The binder covers a patch of a DUF4240 domain-containing protein from Actinomycetes where leucine-rich strands and their loops lie beside polar and aromatic helical residues. It is a 121-residue nanobody, numbered sequentially along its chain, as is the target. Every structure and binding verdict here comes from computation rather than experiment.

The target: MMPSDFWSVIGSNVITSRADVTAALDRVEQRLRELDPPDLVAFEGQLDQNLDALDLSSLASIPVELAGGLVLEQTTDHFLYARCACLLAGRETARSVLEESERFSDFVAPALQSAESLLYLARKEYEKRTGEPMS

The starting nanobody: QVQLVESGGGLVQAGGSLRLSCTASGYTDGITTRAWYRQAPGKERELVAAILRGDRLQYADSVKGRFTISRDNTKNTVSLQMDSLKPEDTAVYYCNALRYSSSGGGYQSFWGQGTQVTVSS

Modelled complex:
Amino acid sequence: MMPSDFWSVIGSNVITSRADVTAALDRVEQRLRELDPPDLVAFEGQLDQNLDALDLSSLASIPVELAGGLVLEQTTDHFLYARCACLLAGRETARSVLEESERFSDFVAPALQSAESLLYLARKEYEKRTGEPMS
Amino acid sequence: QVQLVESGGGLVQAGGSLRLSCTASGYTDGITTRAWYRQAPGKERELVAAILRGDRLQYADSVKGRFTISRDNTKNTVSLQMDSLKPEDTAVYYCNALRYSSSGGGYQSFWGQGTQVTVSS
């Protein structure tokens, strides 16, 4: 049977590069194609809940360090996409970040910002299947 | 597109001063950071000074107290005042601007052509 649990759709992925993010997103997209529309809506709701659970000042305050020595603060959007990258790594990683916030530093790298696409996968699949946007 | 035009480099004796300027033109919406970098022969390009979002300033330790970055919003110009110059400040200085792009890996960098600063002993 199709997995209905959020973390079964996410899986467990190595997230250290843009290529890793692309591969993880492809796997999630494949699994979402096997879900019925109500389960796509459920995935979207669980995604929102897991992103909210990571919406912590201790994680948002972790700096972005660029080559050459420039240190930036995360913007609101940067922080959202870094959380997407963290979730793509899987349940164990997300749990460990909540226990040890410094582990989130692995996900603030600019190369991982393409994880933004996680926000749209279920909505795109739902619209493709039903002809209607997900409400 | 953002175009950055630099000026103010040259030769100066140790202890002297120079002022570099960088004027930005073109599509500047979304530029959140303006910076100066430098690169000496055989070394990697390194940050010298930056003006970040919210007008927060950042300086390399090696230039703190000697260099001052500033902005003139009426001319869309960022300047680097370099005082008490030392031979180790000799480098090509590049101005830089960053645009945040949510879709393109987070940040897009724009660079000036570079201006030579040479500090003689």
């Amino acid at each position: 049977m199709m997995p209905s649990d959020f973390w079964s759709v996410i899986g467990s992925n190595v997230i250290t590069s843009r290529a890793d993010v692309t591969a993880a997103l492809d796997r999630v997209e494949q699994r979402l194609r096997e879900l019925d529309p109500p389960d796509l809506v459920a995935f979207e709701g669980q995604l929102d809940q897991n992103l909210d659970a990571l919406d912590l000042s201790s994680l948002a305050s972790i700096p972005v360090e660029l080559a050459g020595g420039l240190v930036l603060e995360q913007t609101t959007d940067h922080f959202l996409y870094a959380r997407c990258a963290c979730l793509l790594a899987g349940r164990e990683t997300a749990r460990s970040v909540l226990e040890e916030s410094e582990r989130f530093s692995d996900f603030v790298a600019p190369a991982l910002q393409s994880a933004e696409s996680l926000l749209y996968l279920a909505r795109k699949e739902y619209e493709k299947r039903t002809g209607e946007p997900m409400s | 597109q953002v175009q950055l035009v630099e000026s103010g480099g040259g030769l100066v004796q140790a202890g002297g001063s120079l002022r570099l300027s960088c004027t930005a033109s073109g599509y500047t919406d979304g530029i959140t950071t303006r910076a100066w970098y430098r690169q000496a022969p055989g070394k990697e390009r390194e940050l010298v000074a930056a003006i970040l979002r919210g007008d927060r300033l950042q300086y390399a330790d090696s230039v703190k107290g000697r260099f001052t970055i500033s902005r003139d919003n009426t001319k869309n110009t960022v300047s680097l005042q370099m005082d008490s110059l030392k031979p180790e400040d000799t480098a090509v200085y590049y101005c830089n601007a960053l645009r945040y792009s949510s879709s393109g890996g987070g940040y897009q960098s724009f660079w000036g052509q570079g201006t030579q600063v040479t500090v003689s002993s």

The nanobody's framework residues Y37 and L47 meet the target around G68, its CDR2 lies by V71 and E73, and its CDR3 reaches the helices. Each mutant is made from, and compared with, the best design so far, which we call the template. Changes always refer to the binder.

Q: Binder L52 in CDR2 grazes target L70, V71 and L72, and L98 in CDR3 grazes L66, L70 and L72. Is L52A/L98Y predicted to bind less well than the template?

A: Yes, less well. No reliable pose emerges, so we cannot read new contacts. Shrinking one leucine and enlarging the other may both spoil the fit against this greasy patch.

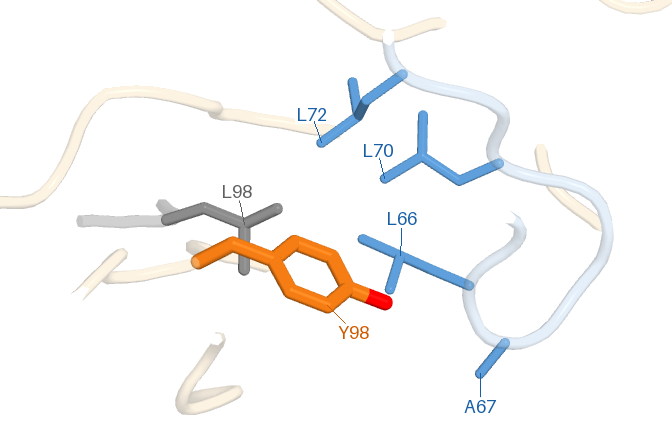
L98Y beside target L66, A67, L70 and L72, with the old side chain gray, the new one orange and target residues blue. Each close-up shows one of several predicted models, with close polar atoms joined by dashes; the text counts only contacts that most of the models share.

Q: In CDR3, G105 brushes target P110, A111 and Q113, while Y107 rests on L72 and P110. Say we engineer G105A/Y107H. Predicted gain, loss, or no real change?

A: Loss, with the binder's placement uncertain. Histidine offers less nonpolar surface than tyrosine, and alanine restricts the loop more than glycine; either could matter.

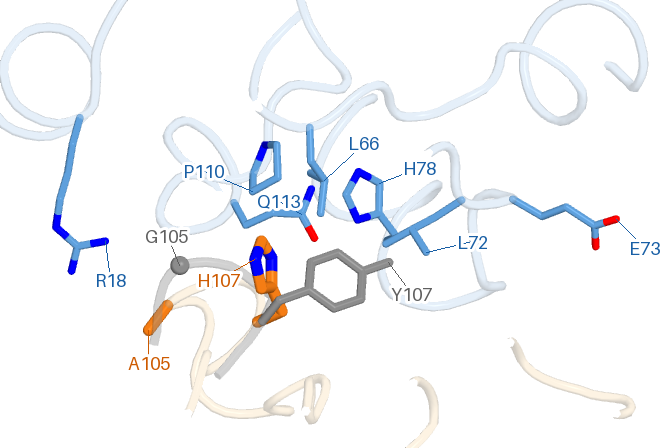
Y107H and G105A, with target residues including L72, H78, P110 and Q113.

Q: Binder Q58 lies against target V71 and hydrogen-bonds to its backbone. Y100 touches target D77 and hydrogen-bonds to Q113. Is predicted binding impaired by Q58K/Y100L?

A: Yes, severely, and no trustworthy pose remains. Leucine's side chain cannot hydrogen-bond, and lysine may be a poor substitute for an amide against the strand.

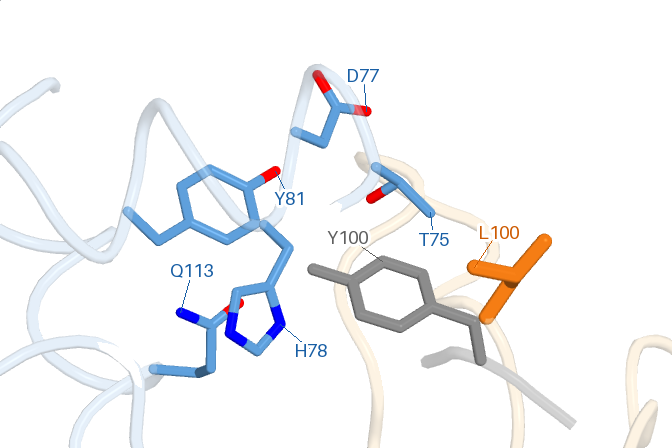
Y100L with target T75, D77, H78, Y81 and Q113.

Q: T33 in CDR1 skims target L70 and L72, and Y107 leans on L72 and P110. Should we expect T33L/Y107M to bind less well?

A: Yes, much less well. With the pose in doubt, we can only suspect that the loss of the aromatic ring, the added bulk at 33, or both are responsible.

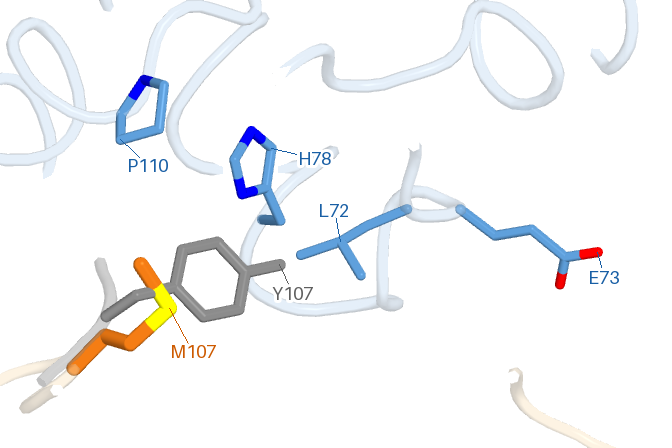
Y107M laid onto the template's pose, with target L72, E73, H78 and P110.

Q: Binder L98 lightly touches target L66, L70 and L72, as G105 does P110, A111 and Q113. Suppose we make L98F/G105E. Does modelled binding rise, fall or hold?

A: It falls sharply, and the complex is unsettled. A ring might crowd the leucines, or glutamate might disturb a loop shaped around glycine.

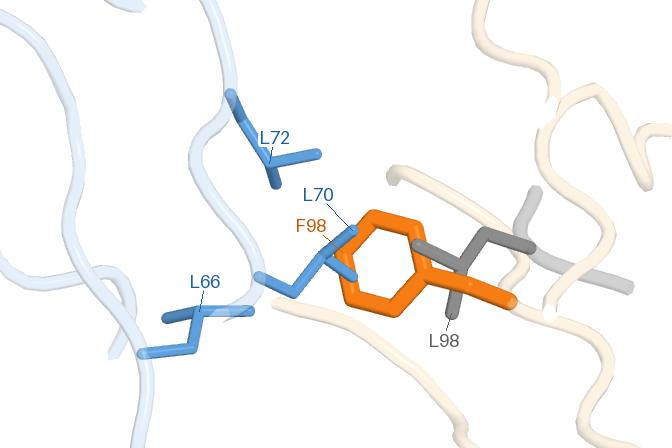
L98F with target L66, L70 and L72.

Q: Binder G105 and G106 both brush target P110 and Q113, and G105 also A111. Does G105D/G106L impair predicted binding?

A: Yes. Neither new residue keeps a consistent contact, and binder S102 no longer rests on target Y81. The glycines may let the loop bend close to the helices.

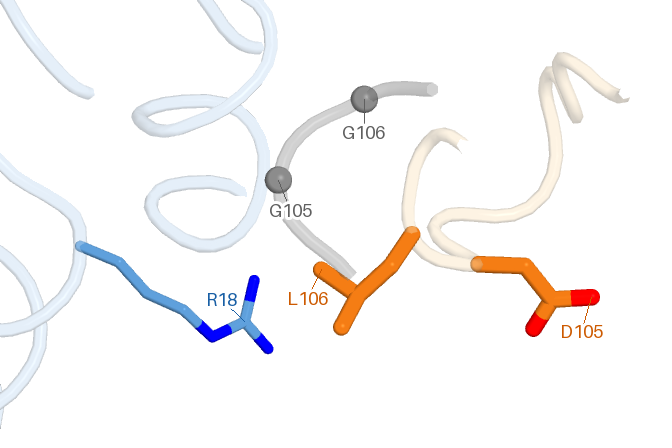
G106L and G105D with target R18, the old binder laid onto the new pose.

Q: Binder R53 just reaches target T75, while Y100 sits on D77 and hydrogen-bonds to Q113. Is R53P/Y100R expected to bind less well?

A: No, it is predicted to bind better, and it becomes the template. P53 makes no lasting contact, but R100 lies against target H78 and hydrogen-bonds to H78 and Q113. Binder Q58 adds contacts with G69 and L70, and G104 a backbone hydrogen bond to E116. A long, positive hydrogen-bond donor plausibly suits the neighborhood of target D77, though proline may also help by stiffening CDR2.

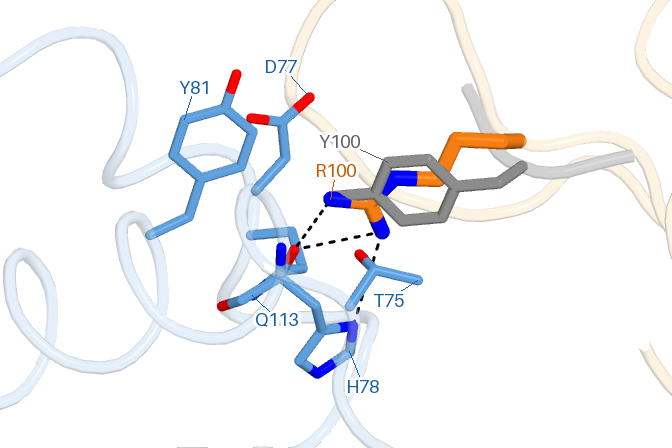
Y100R with target T75, D77, H78, Y81 and Q113.

Q: Binder T33 skims target L70 and L72, and R100 bonds to H78 and Q113. Say we introduce T33L/R100L. Predicted gain, loss, or neither?

A: A large loss. L33 settles against both target leucines, but L100 merely grazes T75. The extra nonpolar contact apparently cannot make up for the missing hydrogen bonds.

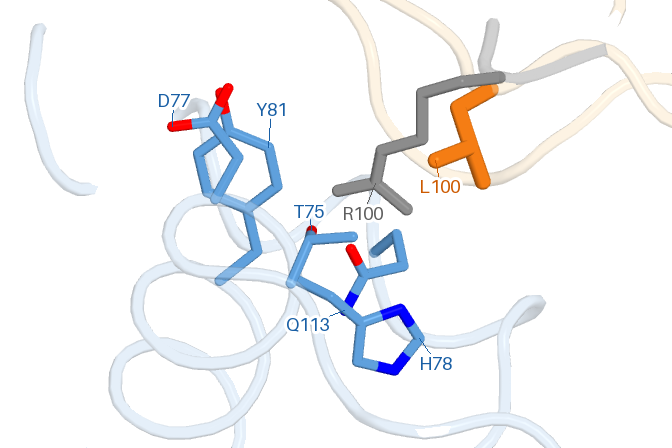
R100L with target T75, D77, H78, Y81 and Q113.

Q: Binder L52 grazes target L70, V71 and L72, and S109 has no regular partner. Is modelled binding impaired by L52I/S109M?

A: Not at all; it is enhanced, and both changes enter the template. I52 packs against target L72, while M109 brushes L66, A67 and L70. Binder T33 now meets L70, Y37 hydrogen-bonds to the backbone of A67, and Q58 shifts from G69 and L70 back onto V71. R100 loses its hydrogen bond to H78, though in this template it forms a salt bridge with D77. Together the changes probably fit the nonpolar strands more snugly.

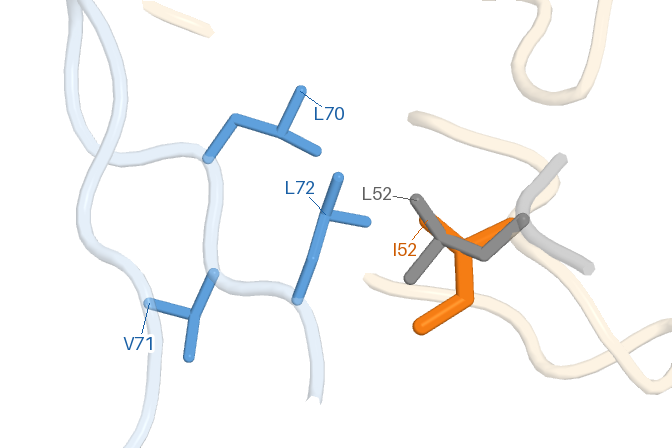
L52I with target L70, V71 and L72.

Q: Binder P53 lightly touches target L72, and L98 skims L66 and L72. Is P53L/L98F predicted to bind less well?

A: Yes, far less well. F98 presses on both leucines and L53 finds no stable partner. Binder I52, R56 and Q58 gain contacts along the strand, but the hydrogen bonds from Y37 to target A67 and from S102 to Y81 vanish. The ring may displace the binder, although losing proline could also be responsible.

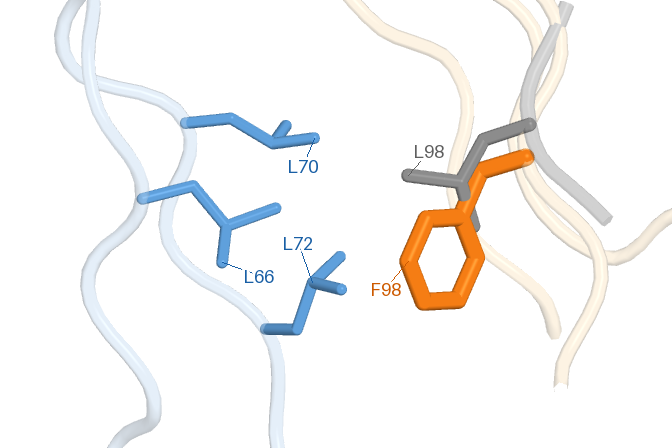
L98F with target L66, L70 and L72.

Q: Binder R100 pairs with target D77, lies on H78 and hydrogen-bonds to Q113; S102 has a backbone hydrogen bond to Y81. Suppose we build R100H/S102D. Is the prediction a gain, a loss, or no change?

A: A loss. H100 rests on target T75 instead. D102 keeps the Y81 bond but puts a negative charge beside D77, so an attraction has probably given way to a repulsion.

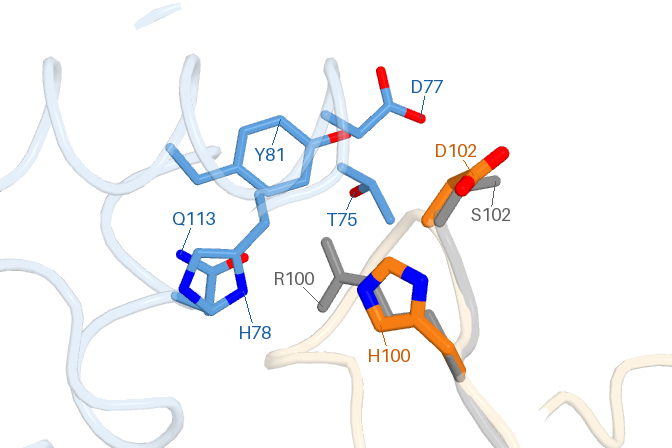
R100H and S102D with target T75, D77, H78, Y81 and Q113.

Q: Binder R100 engages target D77, H78 and Q113, while S103 brushes E116. Does R100S/S103D impair expected binding?

A: Yes. S100 holds no steady contact, and D103 still only brushes E116. Serine seems too short to replace arginine, and new contacts by binder G104, Y107 and M109 do not compensate.

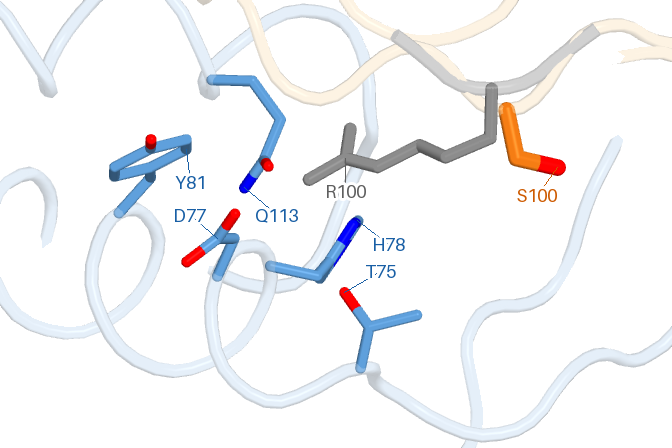
R100S with target T75, D77, H78, Y81 and Q113.

Q: Binder S102 has its backbone bond to target Y81. Y107 now nestles against L66, H78 and P110, hydrogen-bonding to H78. Is S102Q/Y107R predicted to bind less well?

A: Yes, by a wide margin. Q102 only grazes target D77, and R107 lies on L72. The R100 salt bridge goes, as do the T33 contact with L70 and the Y37 bond to A67. Tyrosine's ring may be what ties the strands and helices together, but the change at 102 shares the suspicion.

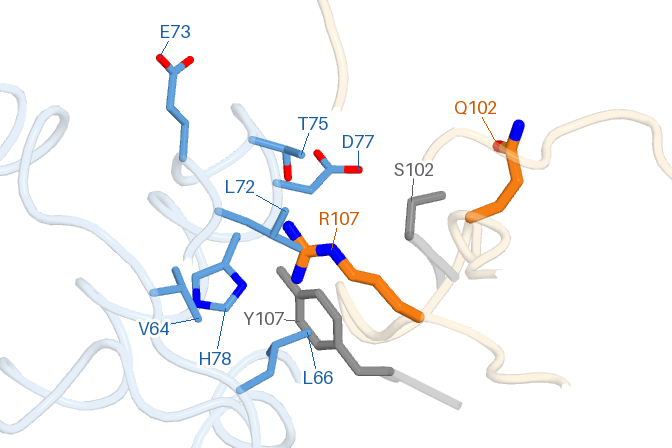
Y107R and S102Q, with target residues including L66, L72, D77 and H78.

Q: Binder P53 skims target L72, and R100 reaches D77, H78 and Q113. Say we engineer P53F/R100S. Predicted gain, loss, or no real change?

A: Loss. F53 just reaches target T75, and S100 again lacks a partner. Binder Q58 slides toward G69 and L70, and the bonds to A67 and Y81 disappear. Removing arginine is the likely cost, as it is common to both serine mutants.

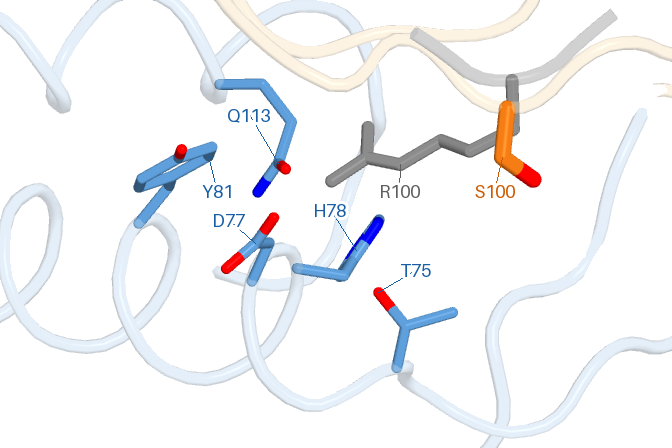
R100S with target T75, D77, H78, Y81 and Q113.

Q: Binder I52 rests on target L72, and R100 contacts D77, H78 and Q113. Is predicted binding impaired by I52L/R100Y, which restores two starting residues?

A: Yes, greatly. L52 only skims the strand. Y100 touches target D77, H78 and Y81 and bonds to Q113, but cannot form a salt bridge. Since P53 and M109 remain, those two are evidently not enough to sustain the earlier gains.

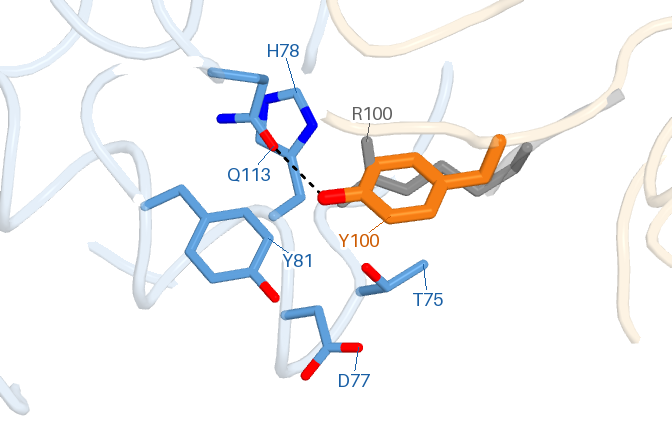
R100Y with target T75, D77, H78, Y81 and Q113.

Q: Binder T33 lies against target L70, and R56 forms a salt bridge with E73. Should we expect T33V/R56K to bind less well?

A: No, it is predicted to bind better, and both changes are kept. V33 touches L70 and L72, and K56 preserves the salt bridge. Valine swaps threonine's hydroxyl for a methyl without adding much bulk, which should suit the leucines, though lysine's share is unknown.

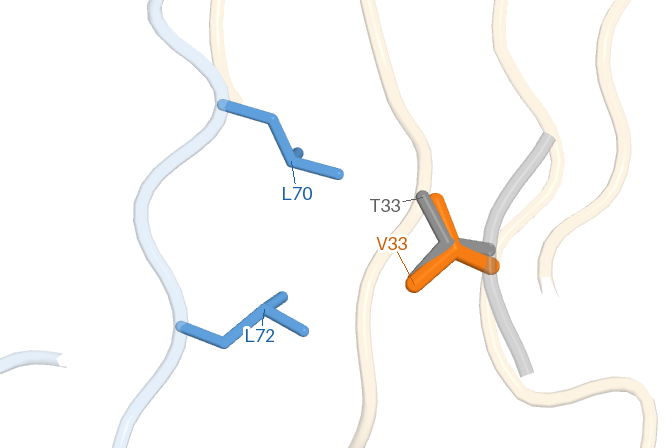
T33V with target L70 and L72.

The best design overall carries T33V/L52I/R53P/R56K/Y100R/S109M. It has a confidently modelled interface and is predicted to bind far better than the start.

Its sequence: QVQLVESGGGLVQAGGSLRLSCTASGYTDGITVRAWYRQAPGKERELVAAIIPGDKLQYADSVKGRFTISRDNTKNTVSLQMDSLKPEDTAVYYCNALRRSSSGGGYQMFWGQGTQVTVSS

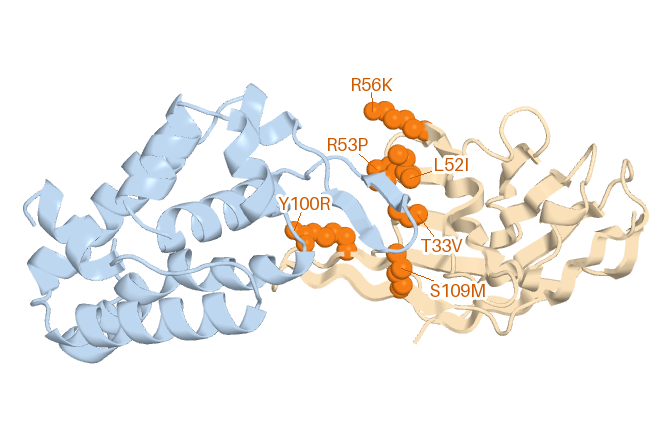
The final complex, target pale blue and binder pale orange, with side chains that differ from the start as orange spheres.

So what does this target want? Changes came in pairs, so each preference is an inference. Over the target's strands, the predictions favor moderately sized nonpolar side chains: binder V33 and I52 against L70 and L72, and M109 by A67. Binder Y37, L47 and Q58 hydrogen-bond to the target's backbone at A67, G68 and V71, and a positive residue at 56 pairs with E73.

At the helices, the predictions favor arginine at binder 100, reaching target D77, H78 and Q113; serine at 102, bonding to D77 and Y81; and tyrosine at 107, spanning L66, H78 and P110. Binder G104 adds a backbone bond to E116.

They argue against replacing R100 or Y107, putting a ring at 98, giving up the glycines at 105 and 106, or bringing a negative charge near target D77.